# Editing an antibody Fv against RelB

A single glutamate stands out among the lysines and arginines at this site on RelB, a bacterial addiction module antitoxin. The site spans helices, strands and a short loop, and the binder is an antibody Fv with heavy and light chains. Every structure and binding effect here is a computational prediction, and none is a laboratory measurement.

Target sequence: MEVRYSIALHPSVHKEDLPKLDKMWRRKIRDSVRSKLTTAPELFGVPLRQTLGGLRKLRVGDYRVIYQIEKKVVQILIISHRSVVYKDILKRIH

Starting Fv: VH: EVQLVESGGGLVQPGGSLRLSCAASGFTISQASMHWVRQAPGKGLEWVASIDLFFEQTYYADSVKGRFTISADTSKNTAYLQMNSLRAEDTAVYYCARGEGTFNLDYWGQGTLVTVSS VL: DIQMTQSPSSLSASVGDRVTITCRASQSISKYFAWYQQKPGKAPKLLIYSADKLQSGVPSRFSGSRSGTDFTLTISSLQPEDFATYYCQQAFQYPLTFGQGTKVEIK

The two are predicted to dock like this:
Amino acid sequence: MEVRYSIALHPSVHKEDLPKLDKMWRRKIRDSVRSKLTTAPELFGVPLRQTLGGLRKLRVGDYRVIYQIEKKVVQILIISHRSVVYKDILKRIH
Amino acid sequence: EVQLVESGGGLVQPGGSLRLSCAASGFTISQASMHWVRQAPGKGLEWVASIDLFFEQTYYADSVKGRFTISADTSKNTAYLQMNSLRAEDTAVYYCARGEGTFNLDYWGQGTLVTVSS
Amino acid sequence: DIQMTQSPSSLSASVGDRVTITCRASQSISKYFAWYQQKPGKAPKLLIYSADKLQSGVPSRFSGSRSGTDFTLTISSLQPEDFATYYCQQAFQYPLTFGQGTKVEIK
Repeated sequence: MEVRYSIALHPSVHKEDLPKLDKMWRRKIRDSVRSKLTTAPELFGVPLRQTLGGLRKLRVGDYRVIYQIEKKVVQILIISHRSVVYKDILKRIH
Repeated sequence: EVQLVESGGGLVQPGGSLRLSCAASGFTISQASMHWVRQAPGKGLEWVASIDLFFEQTYYADSVKGRFTISADTSKNTAYLQMNSLRAEDTAVYYCARGEGTFNLDYWGQGTLVTVSS
Repeated sequence: DIQMTQSPSSLSASVGDRVTITCRASQSISKYFAWYQQKPGKAPKLLIYSADKLQSGVPSRFSGSRSGTDFTLTISSLQPEDFATYYCQQAFQYPLTFGQGTKVEIK
């Protein structure tokens, strides 16, 4: 697939989320975001409901990438383990 | 403390080439985005190029596409801007700046002057 | 491409004055917006990010606000060291774009 979207990150993704991941999971998440979210973010991620409406999630193993699509930009809000990601995203976005 | 130090500027003839360096300290560029922004004498700021080292993606202003190449050497913690086919309108102070995966540029170097003159 | 229209291009004010600089984006950019200060002969310095958040080390007399696509930088009580040129920037998408700048002169 052709790259059609640029990636932007919430500041805490670099500062907090990525440093917590081991090298293997950082690489797997990077490769999945590059291949799926830069090409067809509306196809590969699933919409979230209720208070998280308008956001989408991409599953990478036990991790979740929560993002939103604004025009030609994928805004990644959090990368976190599935057990805590919903609590943590609510805190990150208010 | 985060520091960025640009080098490699100078005087060059039109059609010539220069390679700018941006040596980073106080953080690891491999988990950051690095940017080049230029300022022509007496003019405003113009974005030139960016590299996101985590996602391995590069971006260029239309005015420099095909002529400039942004790159990095993570073992030296240094970003580069290879500038080819230089034109008079490329004359500017070139700043490097950091964005931690955001498009906000939170730390800047002091800049290096590139003068393209026949 | 997103154009950033900054106004005024210059202004003069006295120490202690409240100064307001505005910037309008040509399309919605959410809060992905920054203000920079540049003093003569120096690199730009980030003042405000995410439209209204103060960068560490920046005096509290600086503040930012957003109403739709209109963004405002306010200096509540102008100080002599605030003589500089101020730039807005959309931090939403590539290509990154800046306003043309506002030169603030102290009377």

Residues are numbered sequentially along each chain, without an antibody numbering scheme. Each mutant is built on the current lead and compared with it, beginning with the starting Fv.

1. Heavy Ala32→Ser edits a residue that grazes target His14, and heavy Thr102→Arg edits a CDR-H3 residue resting on target Pro11. If both are applied, predicted binding goes up, and this becomes the current lead. Ser32 still only grazes His14, but Arg102 forms a salt bridge with target Glu70, lies against Val73 and hydrogen-bonds to Gln75. That long, positive reach probably outweighs the loss of a backbone hydrogen bond between heavy Gly101 and target Leu9.

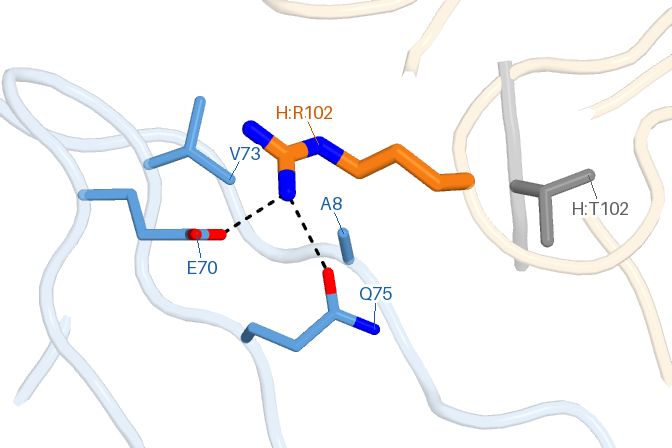
Heavy Thr102→Arg near target Glu70, Val73 and Gln75, with the old binder laid onto the new pose (old side chain gray, new orange, target blue). In every panel, a dashed line is a polar contact in that particular model; the description keeps to bonds found in a majority of the models.

2. This mutant combines heavy Gln31→Ser, heavy Gln57→Phe and light Gln93→Glu. Gln31 has a backbone hydrogen bond to target His14, Gln57 brushes target Val3, Arg34 and Thr38, and Gln93 brushes the target's Lys71 loop. With these edits, modelled binding would probably be improved, so all three are carried forward. Ser31 keeps the hydrogen bond, Phe57 packs against target Ile7, Arg34 and Thr38, and Glu93 pairs with Lys71. Both the added packing and the charge pair plausibly contribute.

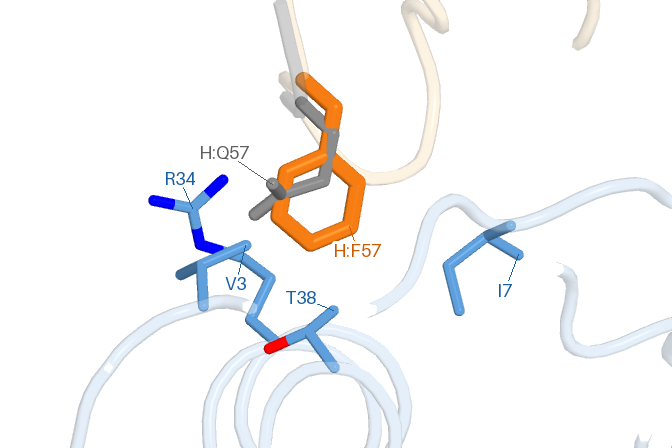
Heavy Gln57→Phe among target Val3, Ile7, Arg34 and Thr38.

3. Next are heavy Ser31→Glu, Gly101→Tyr and Arg102→Thr, at residues that respectively bond to target His14, skim Leu9 and Pro11, and pair with Glu70. The prediction is sharply reduced binding, and the lead stays. No reliable pose emerges. Losing the salt bridge may matter, but the starting Fv docks with Thr102, so that reversal is unlikely to be the whole explanation.

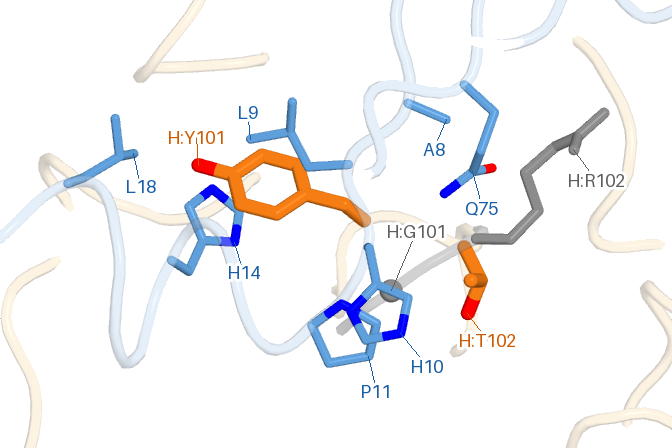
Heavy Gly101→Tyr and Arg102→Thr laid onto the earlier pose, near target Leu9, Pro11, His14 and Gln75.

4. Heavy Phe57→Tyr, Tyr59→Met and Gly101→Ser come with light Tyr32→Pro. Phe57 covers target Ile7, Arg34 and Thr38, while Tyr59 rests on Ser6 and hydrogen-bonds to the Ile7 backbone. Gly101 has little contact, and light Tyr32 packs and hydrogen-bonds with target Glu70. The combination badly hurts predicted binding and is dropped. Tyr57 takes over the Ile7 bond, Met59 reaches only target Val3, and Ser101 and Pro32 hold nothing steadily. Heavy Arg102 also loses Glu70, suggesting that light Tyr32 helps organize that corner.

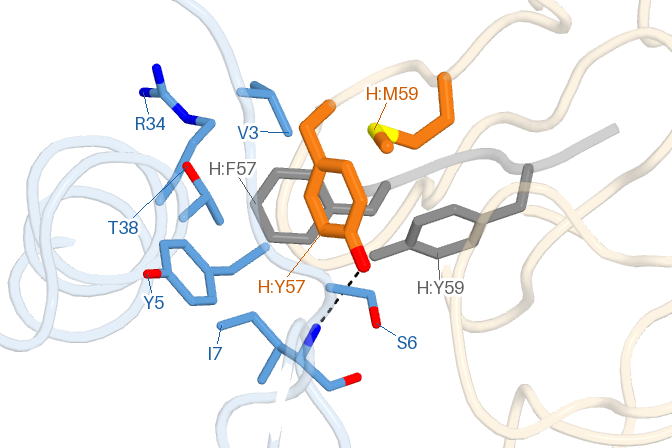
Heavy Phe57→Tyr and Tyr59→Met beside target Val3, Ser6, Ile7 and Thr38.

5. Here heavy Asp52→Val and Arg102→Asn join light Lys31→Ser and Phe92→Ile. Asp52 grazes target Leu9, Arg102 holds Glu70, Val73 and Gln75, Lys31 has no stable contact, and Phe92 lies across Glu70 and Lys71. If these are applied, computed binding goes down, leaving the lead unchanged. Val52 and light Ser31 make no lasting contact, while Asn102 and Ile92 only brush the target. The shorter side chains at heavy 102 and light 92 probably loosen the hold around Glu70.

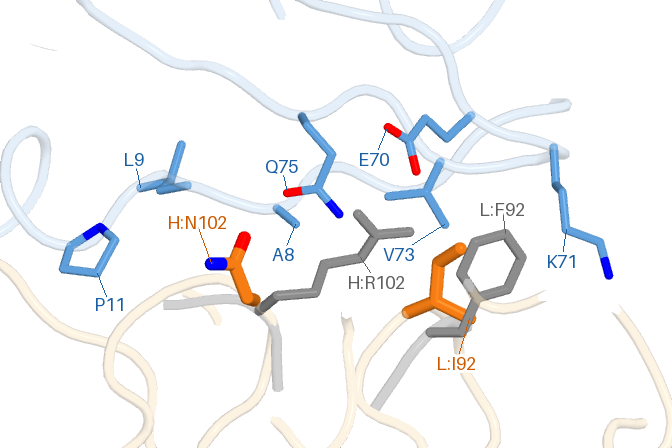
Heavy Arg102→Asn and light Phe92→Ile around target Glu70, Lys71, Val73 and Gln75.

6. Heavy Phe54→Gln replaces a ring lying against target Leu18, Arg26 and Arg30, and light Phe92→Lys replaces the one on Glu70 and Lys71. Together they would probably leave modelled binding severely compromised, and neither is kept. The model finds no convincing pose. A lysine beside target Lys71 could be repelled, and glutamine may suit the surface near Leu18 poorly, but the effects cannot be separated.

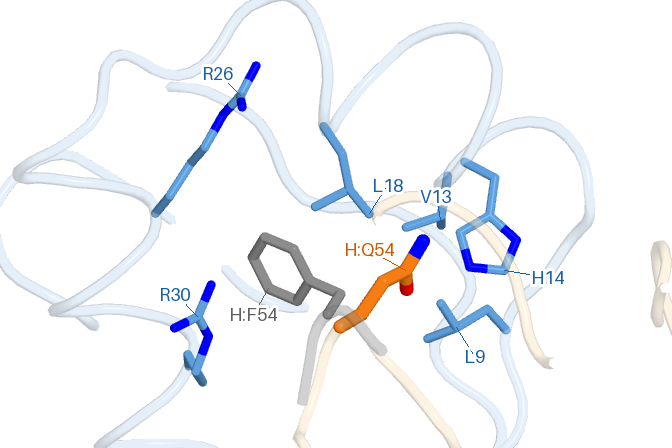
Heavy Phe54→Gln laid onto the earlier pose, near target Leu18, Arg26 and Arg30.

7. The heavy chain takes Asp52→Val, Phe54→Val, Gly99→Ser and Gly101→Phe. Asp52 and Gly101 skim target Leu9, the latter also Pro11, while Phe54 covers Leu18, Arg26 and Arg30, and Gly99 has no steady partner. The predicted call is enhanced binding, making this the current lead. Val52 now packs on Leu9 and Phe101 on Pro11, while Val54 makes only slight contact and Ser99 none that lasts. Heavy Phe55 picks up Leu18, and heavy Ser32 and Leu53 form backbone hydrogen bonds to target His14. Better nonpolar coverage is the likely gain, apparently dependent on context, since Val52 finds no partner in mutant 5.

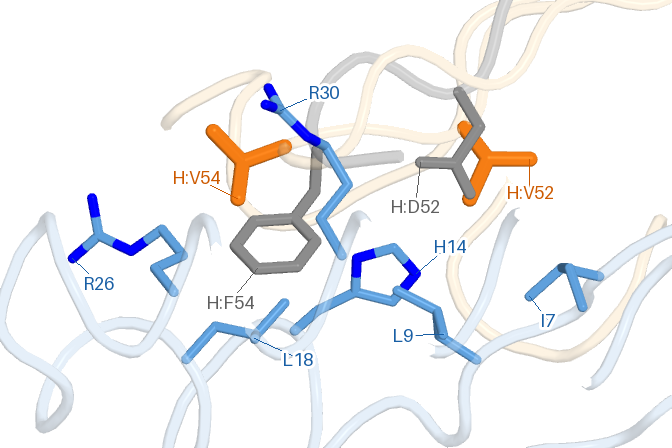
Heavy Phe54→Val and Asp52→Val near target Leu9, His14, Leu18 and Arg26.

8. Heavy Val52→Asn alters the contact with target Leu9, and heavy Glu100→Asp shortens a residue salt-bridged to target Lys15. The pair greatly hurts predicted binding, and the lead stands. There is no trustworthy pose to inspect. Asparagine may be too polar for the rearranged packing at Leu9, or aspartate may sit awkwardly in CDR-H3.

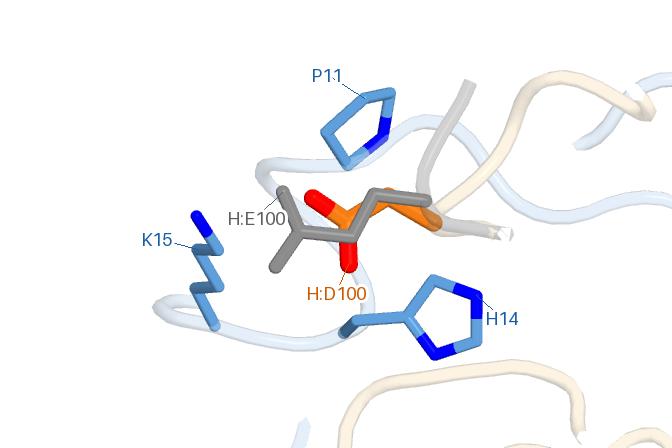
Heavy Glu100→Asp laid onto the earlier pose, near target Pro11, His14 and Lys15.

9. Heavy Ser31→Gln is combined with light Phe92→Asn and Glu93→Gln. Ser31 now rests on target His14, Phe92 on Glu70 and Lys71, and Glu93 pairs with Lys71. With these applied, expected binding goes down, so they are set aside. Gln31 touches both His14 and Lys15, but Asn92 and Gln93 merely brush the Lys71 loop, and light Gln27 loses its hydrogen bond to Lys71. Giving up both ring and charge there is the likely cost.

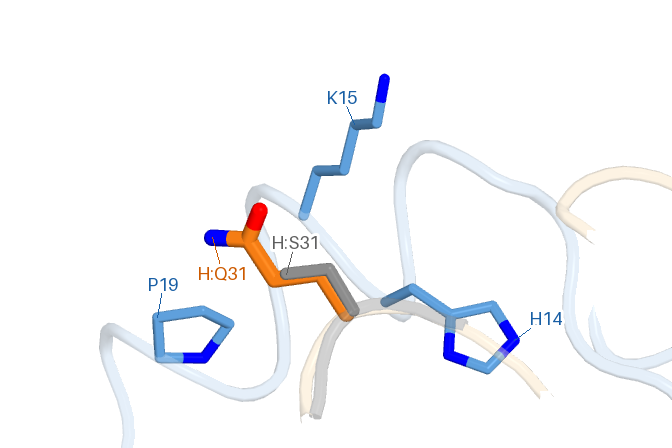
Heavy Ser31→Gln beside target His14, Lys15 and Pro19.

10. This mutant has heavy Ser31→His, Ser32→His and Phe57→Gln, plus light Phe92→Gln. Both serines contact target His14, Phe57 spans Ile7, Arg30, Val33 and Arg34, and Phe92 covers Glu70 and Lys71. Modelled binding would probably be compromised, and the lead is retained. His31 bonds to His14 through the backbone, but His32 hardly reaches it. Gln57 packs only on target Thr38, and Gln92 hydrogen-bonds to the Glu70 backbone. These contacts seem a poor exchange for two aromatic faces.

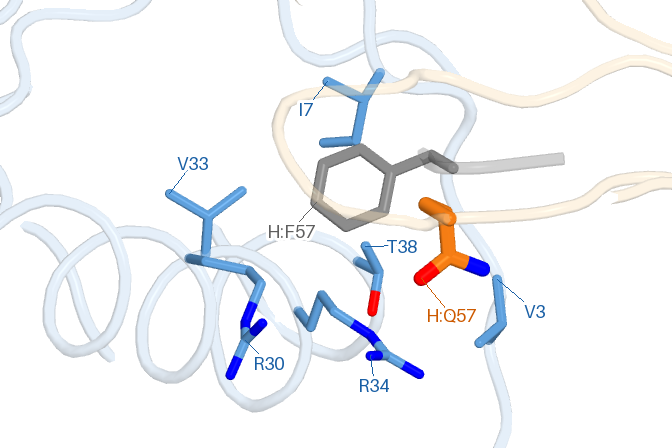
Heavy Phe57→Gln among target Ile7, Arg30, Val33, Arg34 and Thr38.

11. Heavy Ser31→Gln, at the target His14 contact, now accompanies light Tyr32→His, Phe92→Trp and Tyr94→Asn. Light Tyr32 holds target Glu70, Phe92 covers Glu70 and Lys71, and Tyr94 leans on Ser6. The prediction is much weaker binding, so nothing carries forward. Gln31 shifts to target Lys15, Trp92 retains the old packing, and Asn94 hydrogen-bonds to Ser6. Light His32 scarcely touches Glu70, perhaps because it lacks tyrosine's reach, which may explain part of the drop.

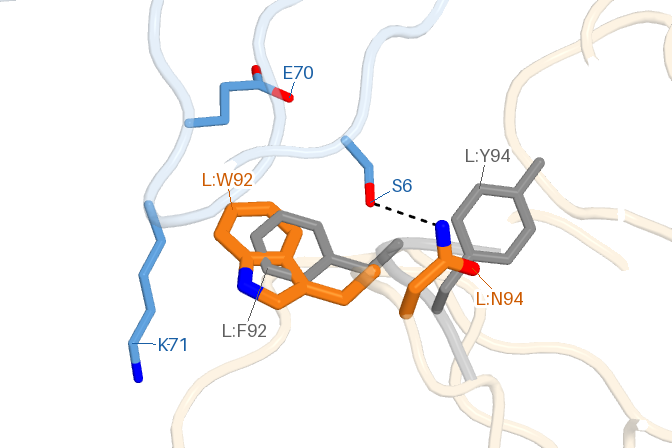
Light Phe92→Trp and Tyr94→Asn with target Ser6, Glu70 and Lys71.

12. Heavy Ser31→Arg and Ser32→Leu enlarge two residues against target His14, while light Phe92→Leu edits the ring over Glu70 and Lys71. These edits hurt computed binding heavily and are discarded. Arg31 makes a backbone bond to His14 and lies against target Lys15, Leu32 loses serine's bond, and Leu92 keeps only Lys71. Like charges at Lys15, bulk near His14 and thinner coverage of Glu70 could all contribute.

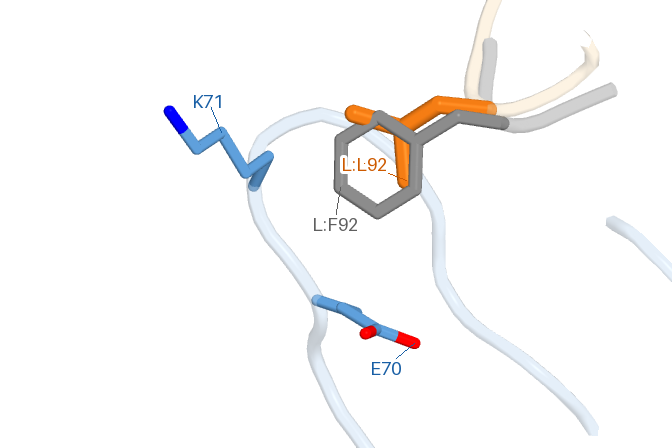
Light Phe92→Leu beside target Glu70 and Lys71.

13. Heavy Tyr59→Arg and light Tyr94→Phe edit two rings resting on target Ser6, the first also bonded to the Ile7 backbone. If both are applied, predicted binding falls steeply, and the lead holds. Phe94 stays on Ser6, whereas Arg59 hydrogen-bonds to Ser6 and the target Tyr5 backbone. Heavy Val52 loses target Leu9 and heavy Leu53 loses His14, suggesting that Tyr59 helps position all of CDR-H2.

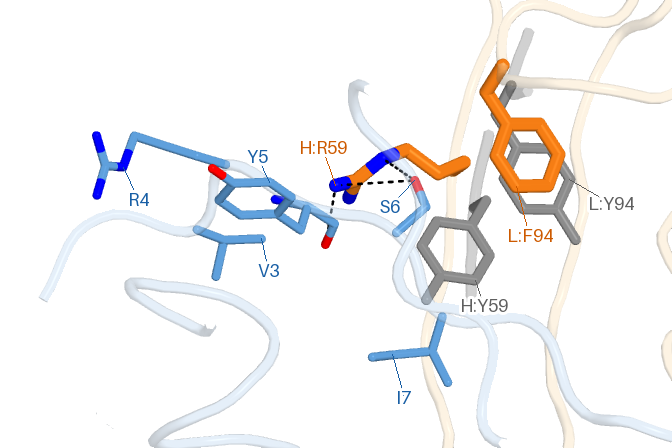
Heavy Tyr59→Arg and light Tyr94→Phe along target Tyr5, Ser6 and Ile7.

14. The heavy edits here are Ser33→Pro, Val54→Gly, Phe55→Leu and Glu100→Leu. Ser33 grazes target His14, Val54 grazes Leu18 and Arg26, Phe55 packs against Leu18, Arg30 and Ile79, and Glu100 pairs with Lys15. Modelled binding would probably be about the same, so the lead is kept. Pro33 settles on His14, Gly54 remains peripheral, Leu55 covers target Leu9, Leu18 and Arg30, and Leu100 has no steady contact. Heavy Glu56 gains a salt bridge to Arg30, possibly offsetting the one lost at Lys15.

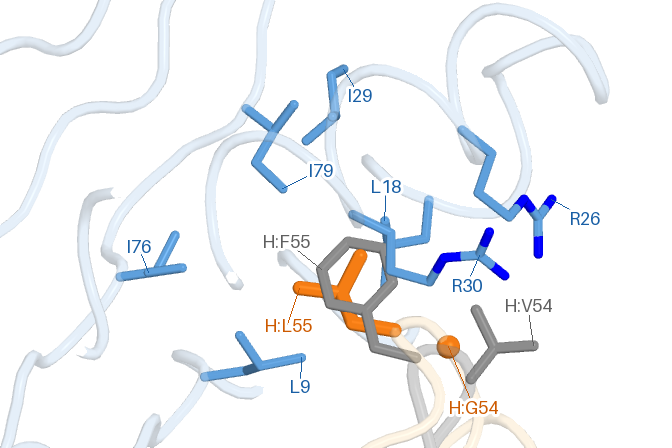
Heavy Phe55→Leu and Val54→Gly near target Leu9, Leu18, Arg26, Arg30 and Ile79.

15. Heavy Arg102→Gln and light Tyr32→Gln edit two partners of target Glu70, which supply a salt bridge and a hydrogen bond respectively. The predicted call is a large loss of binding, and neither edit is kept. No dependable pose remains. Glutamine offers neither the charge nor the ring, so Glu70 is presumably left poorly held.

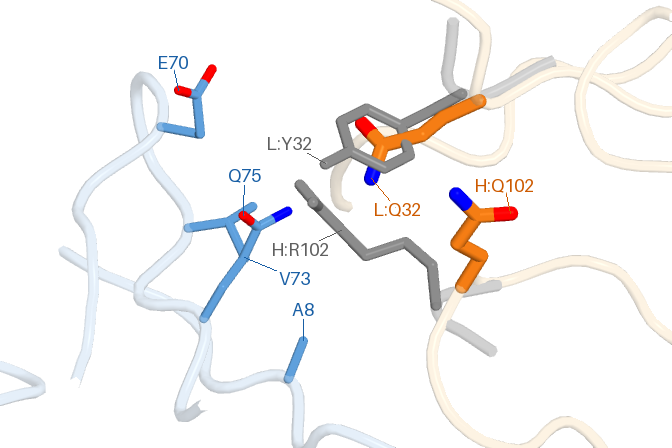
Heavy Arg102→Gln and light Tyr32→Gln laid onto the earlier pose, near target Glu70, Val73 and Gln75.

16. Heavy Ser32→Ile and Ser33→Gly edit residues that respectively hydrogen-bond to and graze target His14. The pair strongly hurts predicted binding, and the lead is unchanged. Ile32 barely meets His14, Gly33 has no stable contact, and heavy Leu53 loses its His14 bond, although heavy Ser31 gains one. A branched side chain beside a flexible glycine may distort CDR-H1.

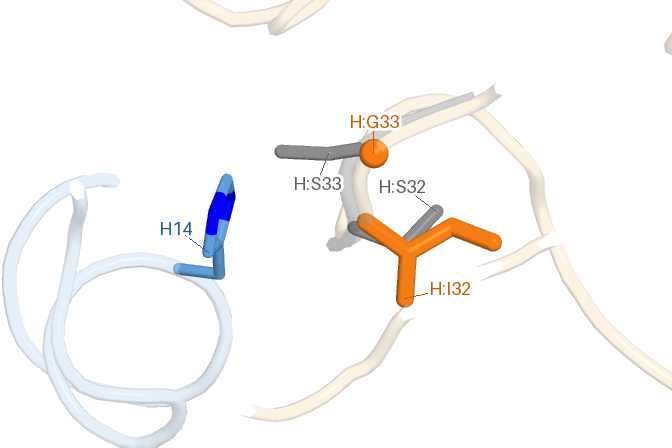
Heavy Ser32→Ile and Ser33→Gly beside target His14.

The best design overall is mutant 7, which includes the edits of mutants 1 and 2. It has a confidently modelled interface and is predicted to bind far better than the starting Fv.

Final Fv: VH: EVQLVESGGGLVQPGGSLRLSCAASGFTISSSSMHWVRQAPGKGLEWVASIVLVFEFTYYADSVKGRFTISADTSKNTAYLQMNSLRAEDTAVYYCARSEFRFNLDYWGQGTLVTVSS VL: DIQMTQSPSSLSASVGDRVTITCRASQSISKYFAWYQQKPGKAPKLLIYSADKLQSGVPSRFSGSRSGTDFTLTISSLQPEDFATYYCQQAFEYPLTFGQGTKVEIK

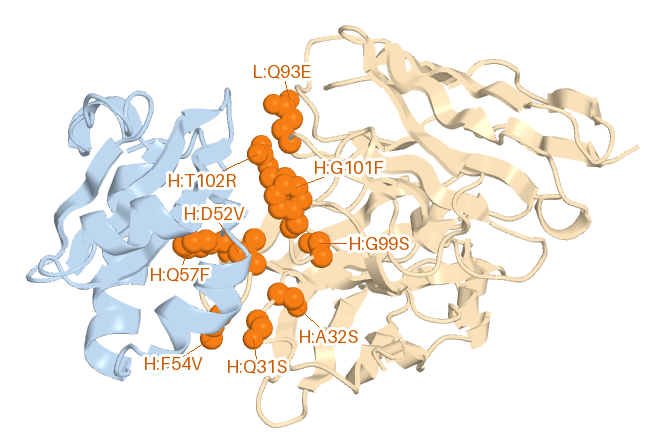
The final complex, with the target pale blue, the binder pale orange and side chains that differ from the start shown as orange spheres.

Because edits always come in groups, the preferences at single positions are inferences. Around target Glu70 and Lys71, the predictions favor a long positive side chain at heavy 102 (Arg), a hydrogen-bonding ring at light 32 (Tyr), phenylalanine at light 92 and an acid at light 93 (Glu). Across target Ile7, Leu9, Pro11 and Leu18, they favor nonpolar packing from heavy Val52, Phe55, Phe57 and Phe101, with heavy Tyr59 bonded to the strand backbone. Beside target His14, they favor small serines at heavy 31 and 32.

Heavy 54 can be small, and heavy Leu55 and the loss of heavy Glu100 appear tolerable in at least one combination. The predictions argue against bulk at heavy 32, positive charges next to target Lys15 or Lys71, and giving up heavy Arg102, heavy Tyr59 or the light-chain rings that surround Glu70.